# A helical minibinder for a carboxymuconolactone decarboxylase family protein

The starting design is an 87-residue minibinder that lays its second and third helices against a largely helical target, a carboxymuconolactone decarboxylase family protein from Acetobacteraceae.

Target: MWTREGLDQPRRSLITMTIMVALRQPHEFGLHMNFALDHGMPLREIEEALIQMLPYVGFPAISSVMPVATKIVAERGLDKKTDYAGHRGLL

Starting binder: SERVEELKKIIERKLREFNRELDKVIEAAGGNEELKSQIRSLRQMANDFAKNLAELVEEDDDVSEDIIDAVFDFLRRLLRAVIEQFQ

The two are predicted to dock like this:
């Protein structure tokens, strides 16, 4: 599935993570968040996806995945100030 | 430990600061009851995030203060996005 032509891996990862949030599957969300990060998706894109899906999935769905998302950010050191101009990757 | 309690105090201060921002938005919203409802939901989420952060620092006292800042920066981006839906 991940190598099928017509849709690239980053877009497939965004779809998969969005579905896991909507279904309140935090463990599966975490697996696919790690997969996306391992394959070079910037944390900022994951953050923007969460913001984009908020009006559709609702606040409780976002809250359900935040513990696992925050833990992944901390474990990978993505909370450190690594971008310029004072911006940082959130989650 | 002293480190954990220090981090918890920082979380609580950041949450109070964010809640004050939300209060200002509610006050400025006037009669926009849908916006106020969204801001109240965001307040609930901020409380959940702060609780999750407190649990994280209890589990791992090596956690950097930077994770607290990162979470509240994300909350502020969410707040901005919520406000933008009404403009």
């Amino acid at each position: 599935m991940w190598t099928r032509e017509g849709l690239d891996q980053p877009r497939r990862s965004l779809i998969t993570m969005t579905i896991m949030v909507a279904l309140r599957q935090p463990h599966e969300f975490g697996l696919h968040m790690n997969f996306a990060l391992d394959h070079g998706m910037p944390l900022r894109e994951i953050e923007e996806a969460l913001i984009q899906m908020l009006p559709y999935v609702g606040f409780p769905a976002i809250s359900s995945v935040m513990p696992v998302a925050t833990k992944i950010v901390a474990e990978r050191g993505l909370d450190k100030k690594t971008d310029y101009a004072g911006h940082r990757g959130l989650l | 430990s002293e480190r954990v309690e220090e981090l918890k105090k920082i979380i609580e201060r950041k949450l109070r600061e964010f809640n004050r921002e939300l209060d200002k938005v509610i006050e400025a919203a006037g009669g926009n009851e849908e916006l106020k409802s969204q801001i109240r939901s965001l307040r609930q989420m901020a409380n959940d995030f702060a609780k999750n952060l407190a649990e994280l620092v209890e589990e791992d006292d090596d956690v950097s203060e930077d994770i607290i800042d990162a979470v509240f920066d994300f909350l502020r981006r969410l707040l901005r996005a919520v406000i933008e839906q009404f403009q």

On binder helix 2, Ser41, Leu42 and Met45 gather around target Phe59, while Phe49 rests on target Met66. From helix 3, Phe74 packs against target Glu47, Leu50, Ile51 and Met66, and Ile67 against target Thr70, Val73, Ala74 and Asp79. Binder Glu59, Asp66, Asp73 and Arg77 add salt bridges.

All structures and outcomes here are computed, and none has been tested experimentally. Each candidate carries edits to the baseline, the best binder so far, and is compared with it.

## p.Ser41Gly + p.Val57Ala + p.Ala70Ile

This candidate is predicted to be deleterious. Gly41 keeps little of serine's contact with target Phe59, and position 57 stays off the interface. Ile70 adds packing on target Arg88, but nearby Ile67 loses target Thr70 and its backbone hydrogen bond to target Asp79. Those losses may outweigh the gain.

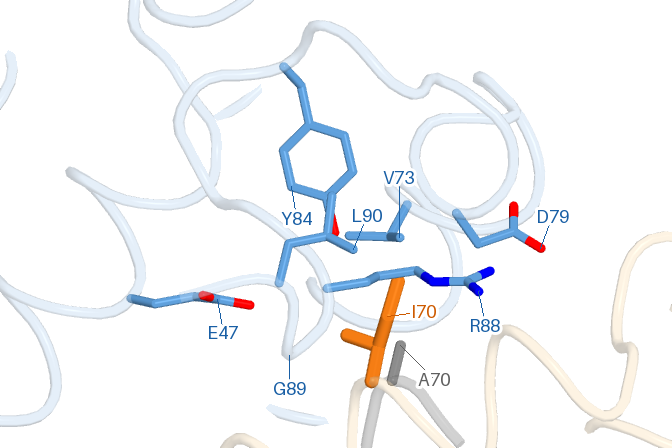
p.Ala70Ile near target Asp79 and Arg88, with the old side chain gray, the new one orange and target residues blue. Each close-up shows one of several predicted models, with close polar atoms joined by dashes; the text follows the consensus of the predictions, so the two can differ.

## p.Phe49Lys + p.Arg77Asp

The calculation strongly disfavors this pair. Lys49 still packs on target Met66 and gains hydrogen bonds to its backbone and to target Thr70, but the aromatic ring is gone. Asp77 gives up the salt bridge to target Glu47 and brings negative charge toward an acidic patch. Either change could be costly.

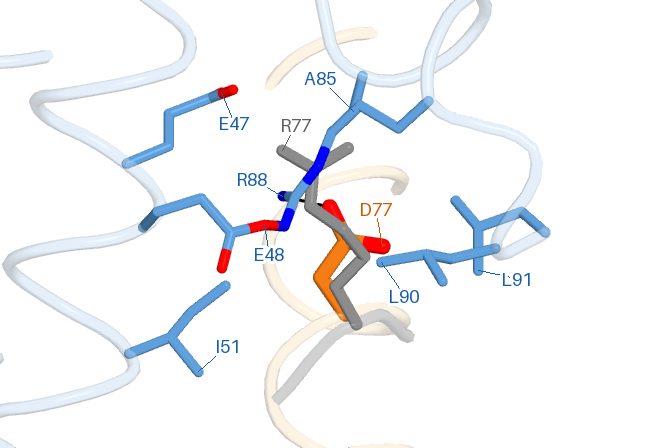
p.Arg77Asp with target Glu47, Glu48 and Ile51.

## p.Ile67Ala + p.Arg77Tyr

These edits are expected to reduce affinity sharply. Ala67 keeps the backbone hydrogen bond to target Asp79 but loses the isoleucine's packing. Tyr77 only grazes target Glu47 and Ile51, so helix 3 surrenders a salt bridge too, with little in return.

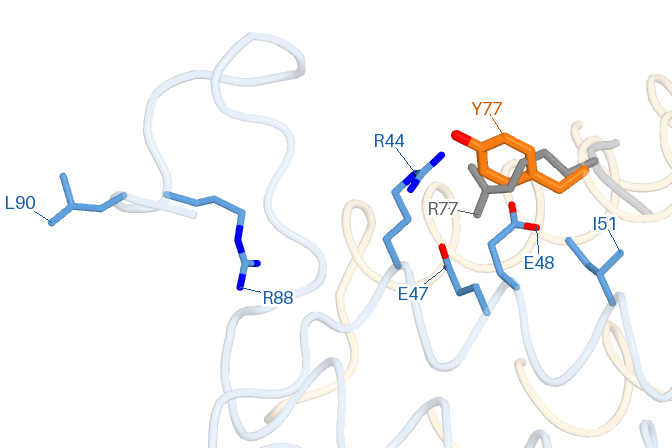
p.Arg77Tyr with target Arg44, Glu47 and Ile51.

## p.Asn52Arg + p.Leu56Ile + p.Arg77Tyr

The combination is predicted to be highly deleterious, and the binder cannot be placed reliably. In the baseline, Asn52 packs on target Pro67, Leu56 brushes target Thr70, Lys71 and Ala74, and Arg77 pairs with target Glu47. Without a trustworthy pose, the cause remains open.

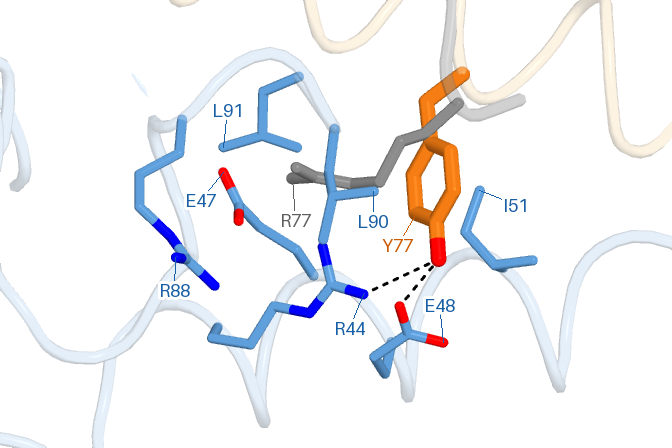
p.Arg77Tyr beside target Arg44, Glu47 and Glu48.

## p.Glu59Ile + p.Phe74Glu

This pair is expected to hurt badly, and no convincing complex emerges. Ile59 cannot replace the salt bridge to target Lys71. Glu74 would put a carboxylate against target Leu50, Ile51 and Met66, beside acidic Glu47. That looks the likelier problem, though it is not tested alone.

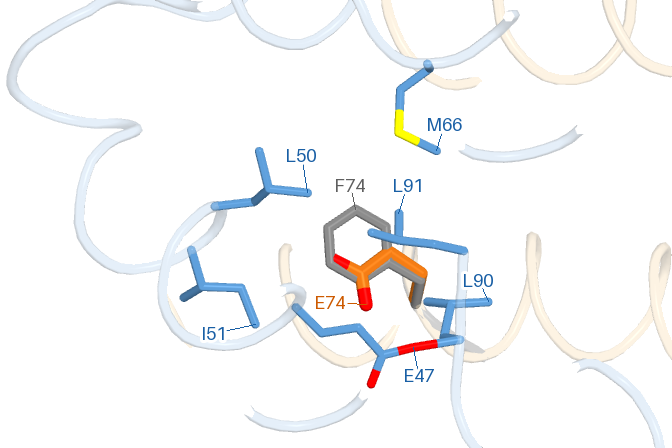
p.Phe74Glu laid onto the earlier design's pose, among target Glu47, Leu50, Ile51 and Met66.

## p.Ser64Arg + p.Leu78Met

The predicted effect is neutral. In the binder's loop, position 64 trades a hydrogen bond to target Lys80 for a salt bridge to target Asp79. Met78 keeps the packing on target Ile51 and extends to Leu54. Both changes seem tolerated, but the starting design remains the baseline.

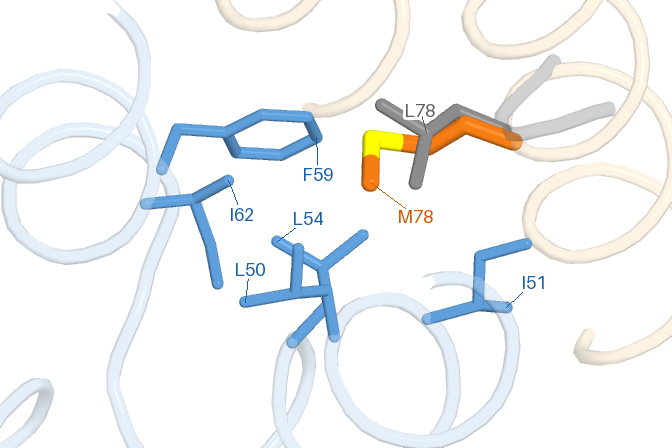
p.Leu78Met with target Ile51, Leu54 and Phe59.

## p.Leu53Ile + p.Asp73Ser + p.Gln85Asn

The calculation disfavors this candidate. Ser73 loses the salt bridge to target Arg88, the shorter Asn85 scarcely reaches target Pro55, and Ile53 drops a faint contact with target Thr70. Binder Ser64 gains a hydrogen bond to target Asp79, apparently too little to compensate.

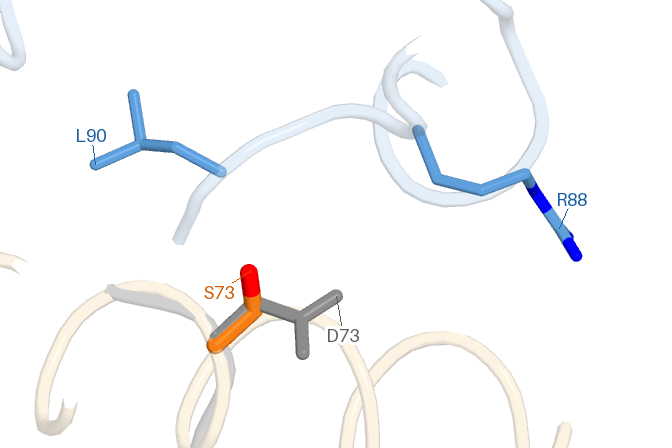
p.Asp73Ser with target Arg88 and Leu90.

## p.Leu42Tyr + p.Asp73Tyr

A large loss of affinity is expected, and the binding pose is uncertain. Tyr42 might crowd target Phe59, where leucine packs in the baseline, while Tyr73 removes the charge that pairs with target Arg88. Neither explanation can be checked against new contacts.

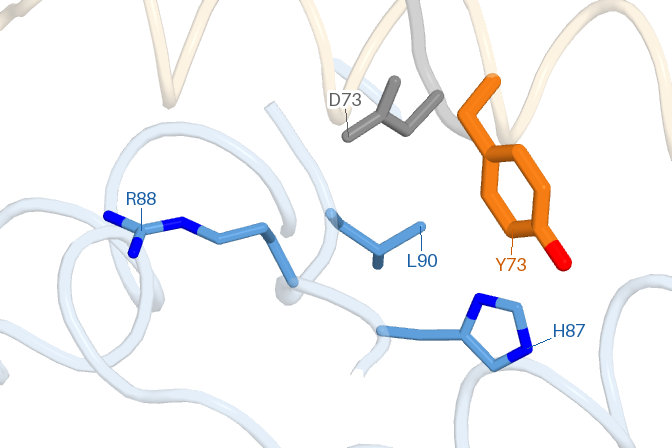
p.Asp73Tyr near target His87, Arg88 and Leu90.

## p.Arg77Leu + p.Ala81Ser

Together these edits are predicted to be neutral, and neither is kept. Leu77 loses the salt bridge to target Glu47, but escapes the like charge of target Arg44 and packs on target Ile51. Ser81, like alanine, just skims that isoleucine. The bridge therefore seems dispensable in this setting.

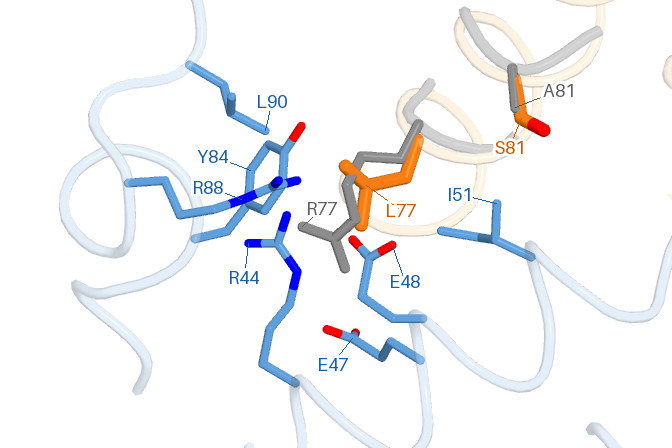
p.Arg77Leu + p.Ala81Ser with target Arg44, Glu47 and Ile51.

## p.Asn52Gly + p.Leu56Ala + p.Ile67Arg

This set is strongly disfavored by the calculation. Gly52 lets go of target Pro67, Ala56 loses leucine's light contacts, and glycine may also loosen helix 2. Arg67 packs on target Ala74 and Asp79 but not Thr70 or Val73, and forms no salt bridge despite the neighboring acid.

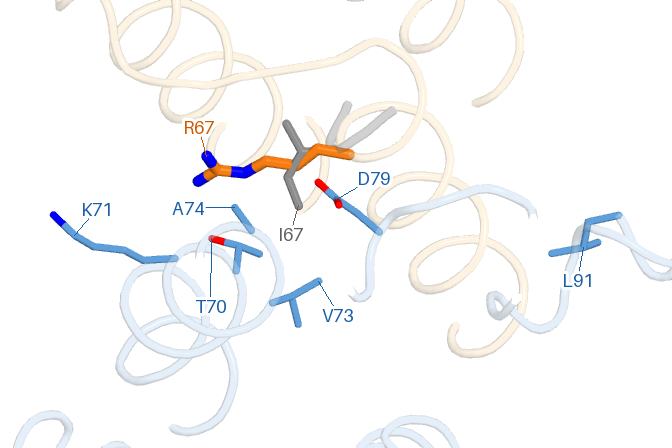
p.Ile67Arg with target Thr70, Val73, Ala74 and Asp79.

## p.Leu53Asp + p.Phe72Met + p.Phe74Ser

The candidate is predicted to be severely deleterious and has no dependable pose. Serine is far too small to cover target Leu50, Ile51 and Met66 as Phe74 does. Binder Leu53 and Phe72 contribute little or nothing directly to the baseline interface, though replacing them could disturb the binder's fold.

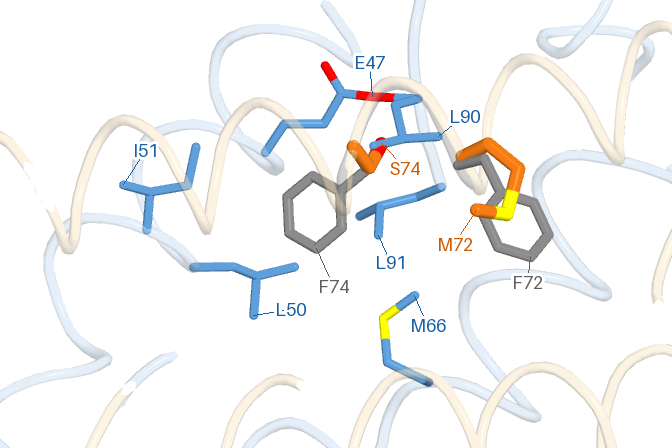
p.Phe74Ser + p.Phe72Met laid onto the earlier design's pose, near target Leu50, Ile51 and Met66.

## p.Asp66Asn + p.Ile67Lys + p.Val82Met

These edits are expected to hurt greatly, and the complex is not modelled with confidence. Asn66 gives up the charge that pairs with target Lys80, and Lys67 would bring charge to the nonpolar patch at target Val73 and Ala74. Met82 enlarges a residue at the fringe of target Leu54 and Phe59. Their effects cannot be separated.

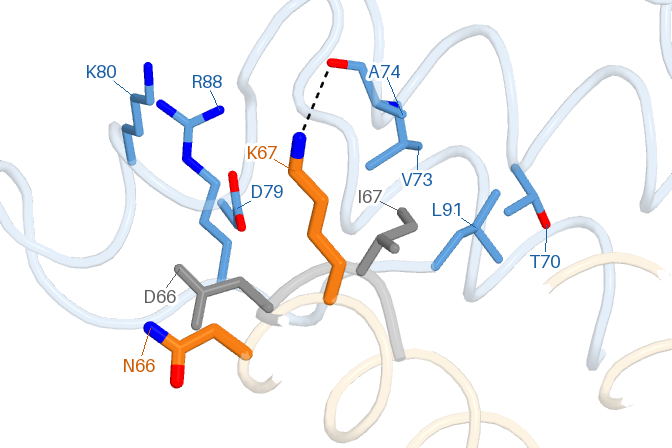
p.Ile67Lys + p.Asp66Asn with target Val73, Ala74, Asp79 and Lys80.

## p.Met45Phe + p.Asp62Ser

This pair is expected to enhance affinity and becomes the baseline. Phe45 keeps methionine's contacts with target Phe59 and Ile62 and extends to Ser63 and Met66, suggesting that the ring fills this mostly nonpolar surface better. Ser62 hydrogen-bonds to the backbone of target Ala74, where aspartate had no lasting contact.

Elsewhere, binder Leu56 settles onto target Thr70 and Lys71, binder Asp60 pairs with that lysine, and binder Asp66 withdraws from target Asp79 and Lys80. The credit could belong to either edit or both.

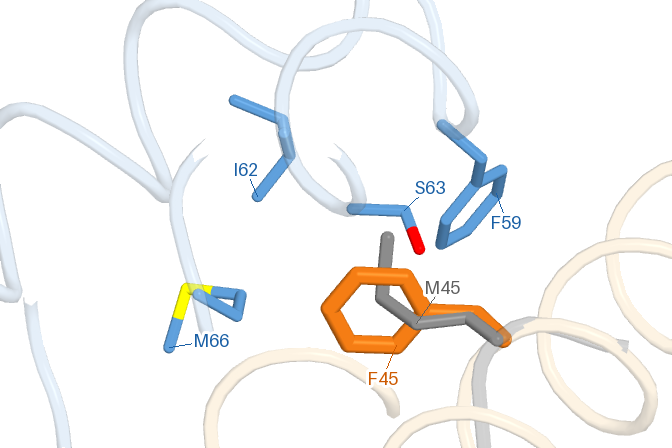
p.Met45Phe with target Phe59, Ile62, Ser63 and Met66.

## p.Gln38Leu + p.Phe45Tyr

A steep fall in affinity is predicted. Leu38, like glutamine, hardly meets target Phe59. Tyr45 keeps target Phe59 and Ser63, but loses Ile62 and Met66 in exchange for Pro60. Binder Ser62 also loses its hydrogen bond to target Ala74. The added hydroxyl plausibly pushes the ring out of its nonpolar site.

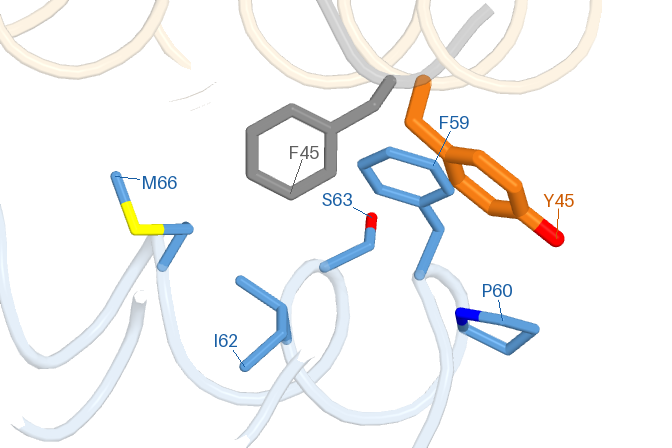
p.Phe45Tyr with target Phe59, Pro60, Ile62 and Met66.

## p.Ile67Glu + p.Arg77Met

The calculation disfavors this candidate heavily. Baseline Ile67 packs on target Val73, Ala74 and Leu78, whereas Glu67 retains only Ala74. Met77 packs on target Glu47 and Ile51 but forfeits arginine's salt bridges, which now involve both Glu47 and Glu48. Binder Leu78 also comes off target Ile51 and Leu54. Given the earlier tolerance of Leu77, Glu67 is the stronger suspect.

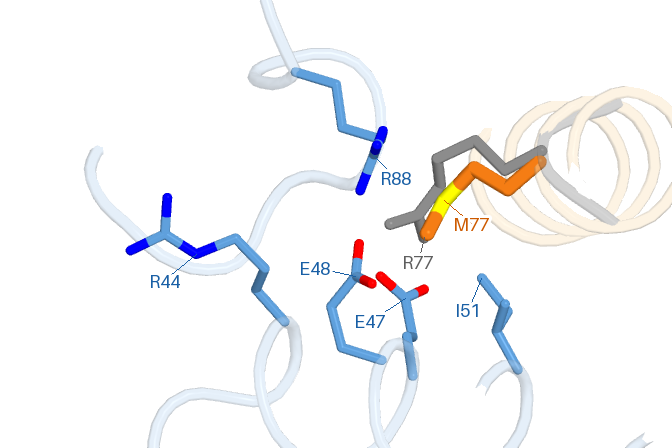
p.Arg77Met with target Glu47, Glu48 and Ile51.

## p.Asp66Gly + p.Ile67Val + p.Ala70Leu

This combination is predicted to be beneficial and is carried forward. Val67 packs on target Ala74 and Asp79, and Leu70 on Asp79, replacing their predecessors' contacts with target Val73 and Leu78. Gly66 lightly touches target Asp79, and removing an acid there may ease the approach. Binder Ser64 gains a hydrogen bond to that aspartate, while Ser62 trades its own for packing on target Ala74 and Glu75. The gain appears to come from this local refitting, with no edit isolated.

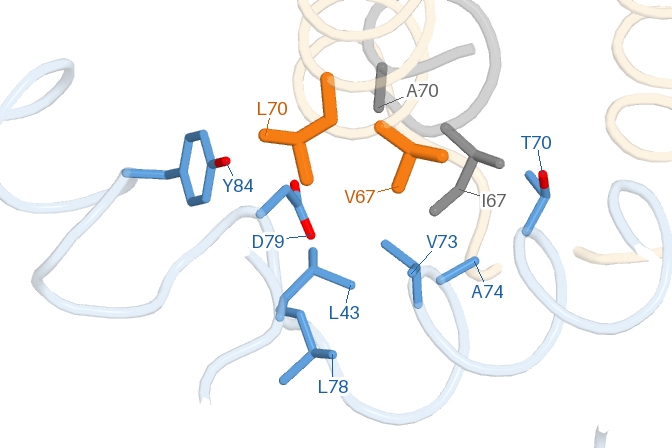
p.Ile67Val + p.Ala70Leu with target Val73, Ala74, Leu78 and Asp79.

## The resulting binder

The best design overall carries p.Met45Phe + p.Asp62Ser + p.Asp66Gly + p.Ile67Val + p.Ala70Leu. The calculation strongly favors it over the start and models its interface confidently.

Final binder: SERVEELKKIIERKLREFNRELDKVIEAAGGNEELKSQIRSLRQFANDFAKNLAELVEEDDSVSEGVIDLVFDFLRRLLRAVIEQFQ

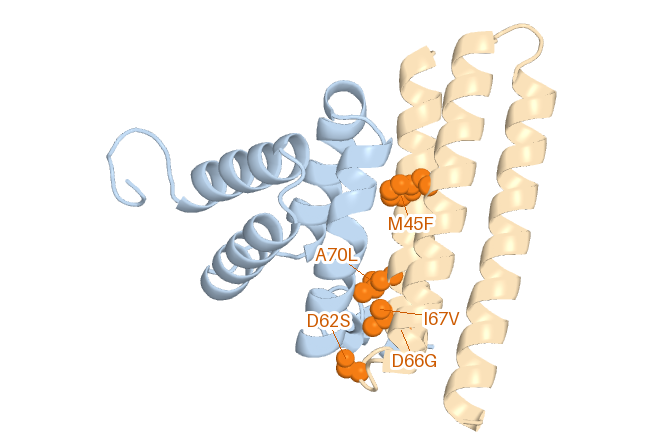
The whole final complex, with the target pale blue, the binder pale orange and side chains that differ from the start as orange spheres.

## What this target wants

The predictions favor a nonpolar center: binder Phe45 over target Phe59, Ile62 and Met66, Phe49 on Met66, and Phe74 against Leu50, Ile51 and Met66. Leucine at binder positions 42 and 78 flanks these rings, with methionine apparently tolerated at 78.

Near target Ala74 and Asp79, they favor a branched hydrophobe at binder position 67, with Val67 working alongside Gly66, Leu70 and the loop serines 62 and 64. At the rim, binder Asp60 complements target Lys71, and Arg77 complements target Glu47 and Glu48, although Leu77 on target Ile51 appears acceptable.

The calculations argue against charge or alanine at binder position 67, tyrosine at 45, lysine at 49, polar replacements at 74, and aspartate or tyrosine at 77. Both candidates lacking binder Asp73 are also disfavored. Because every edit comes with others, these preferences remain inferences.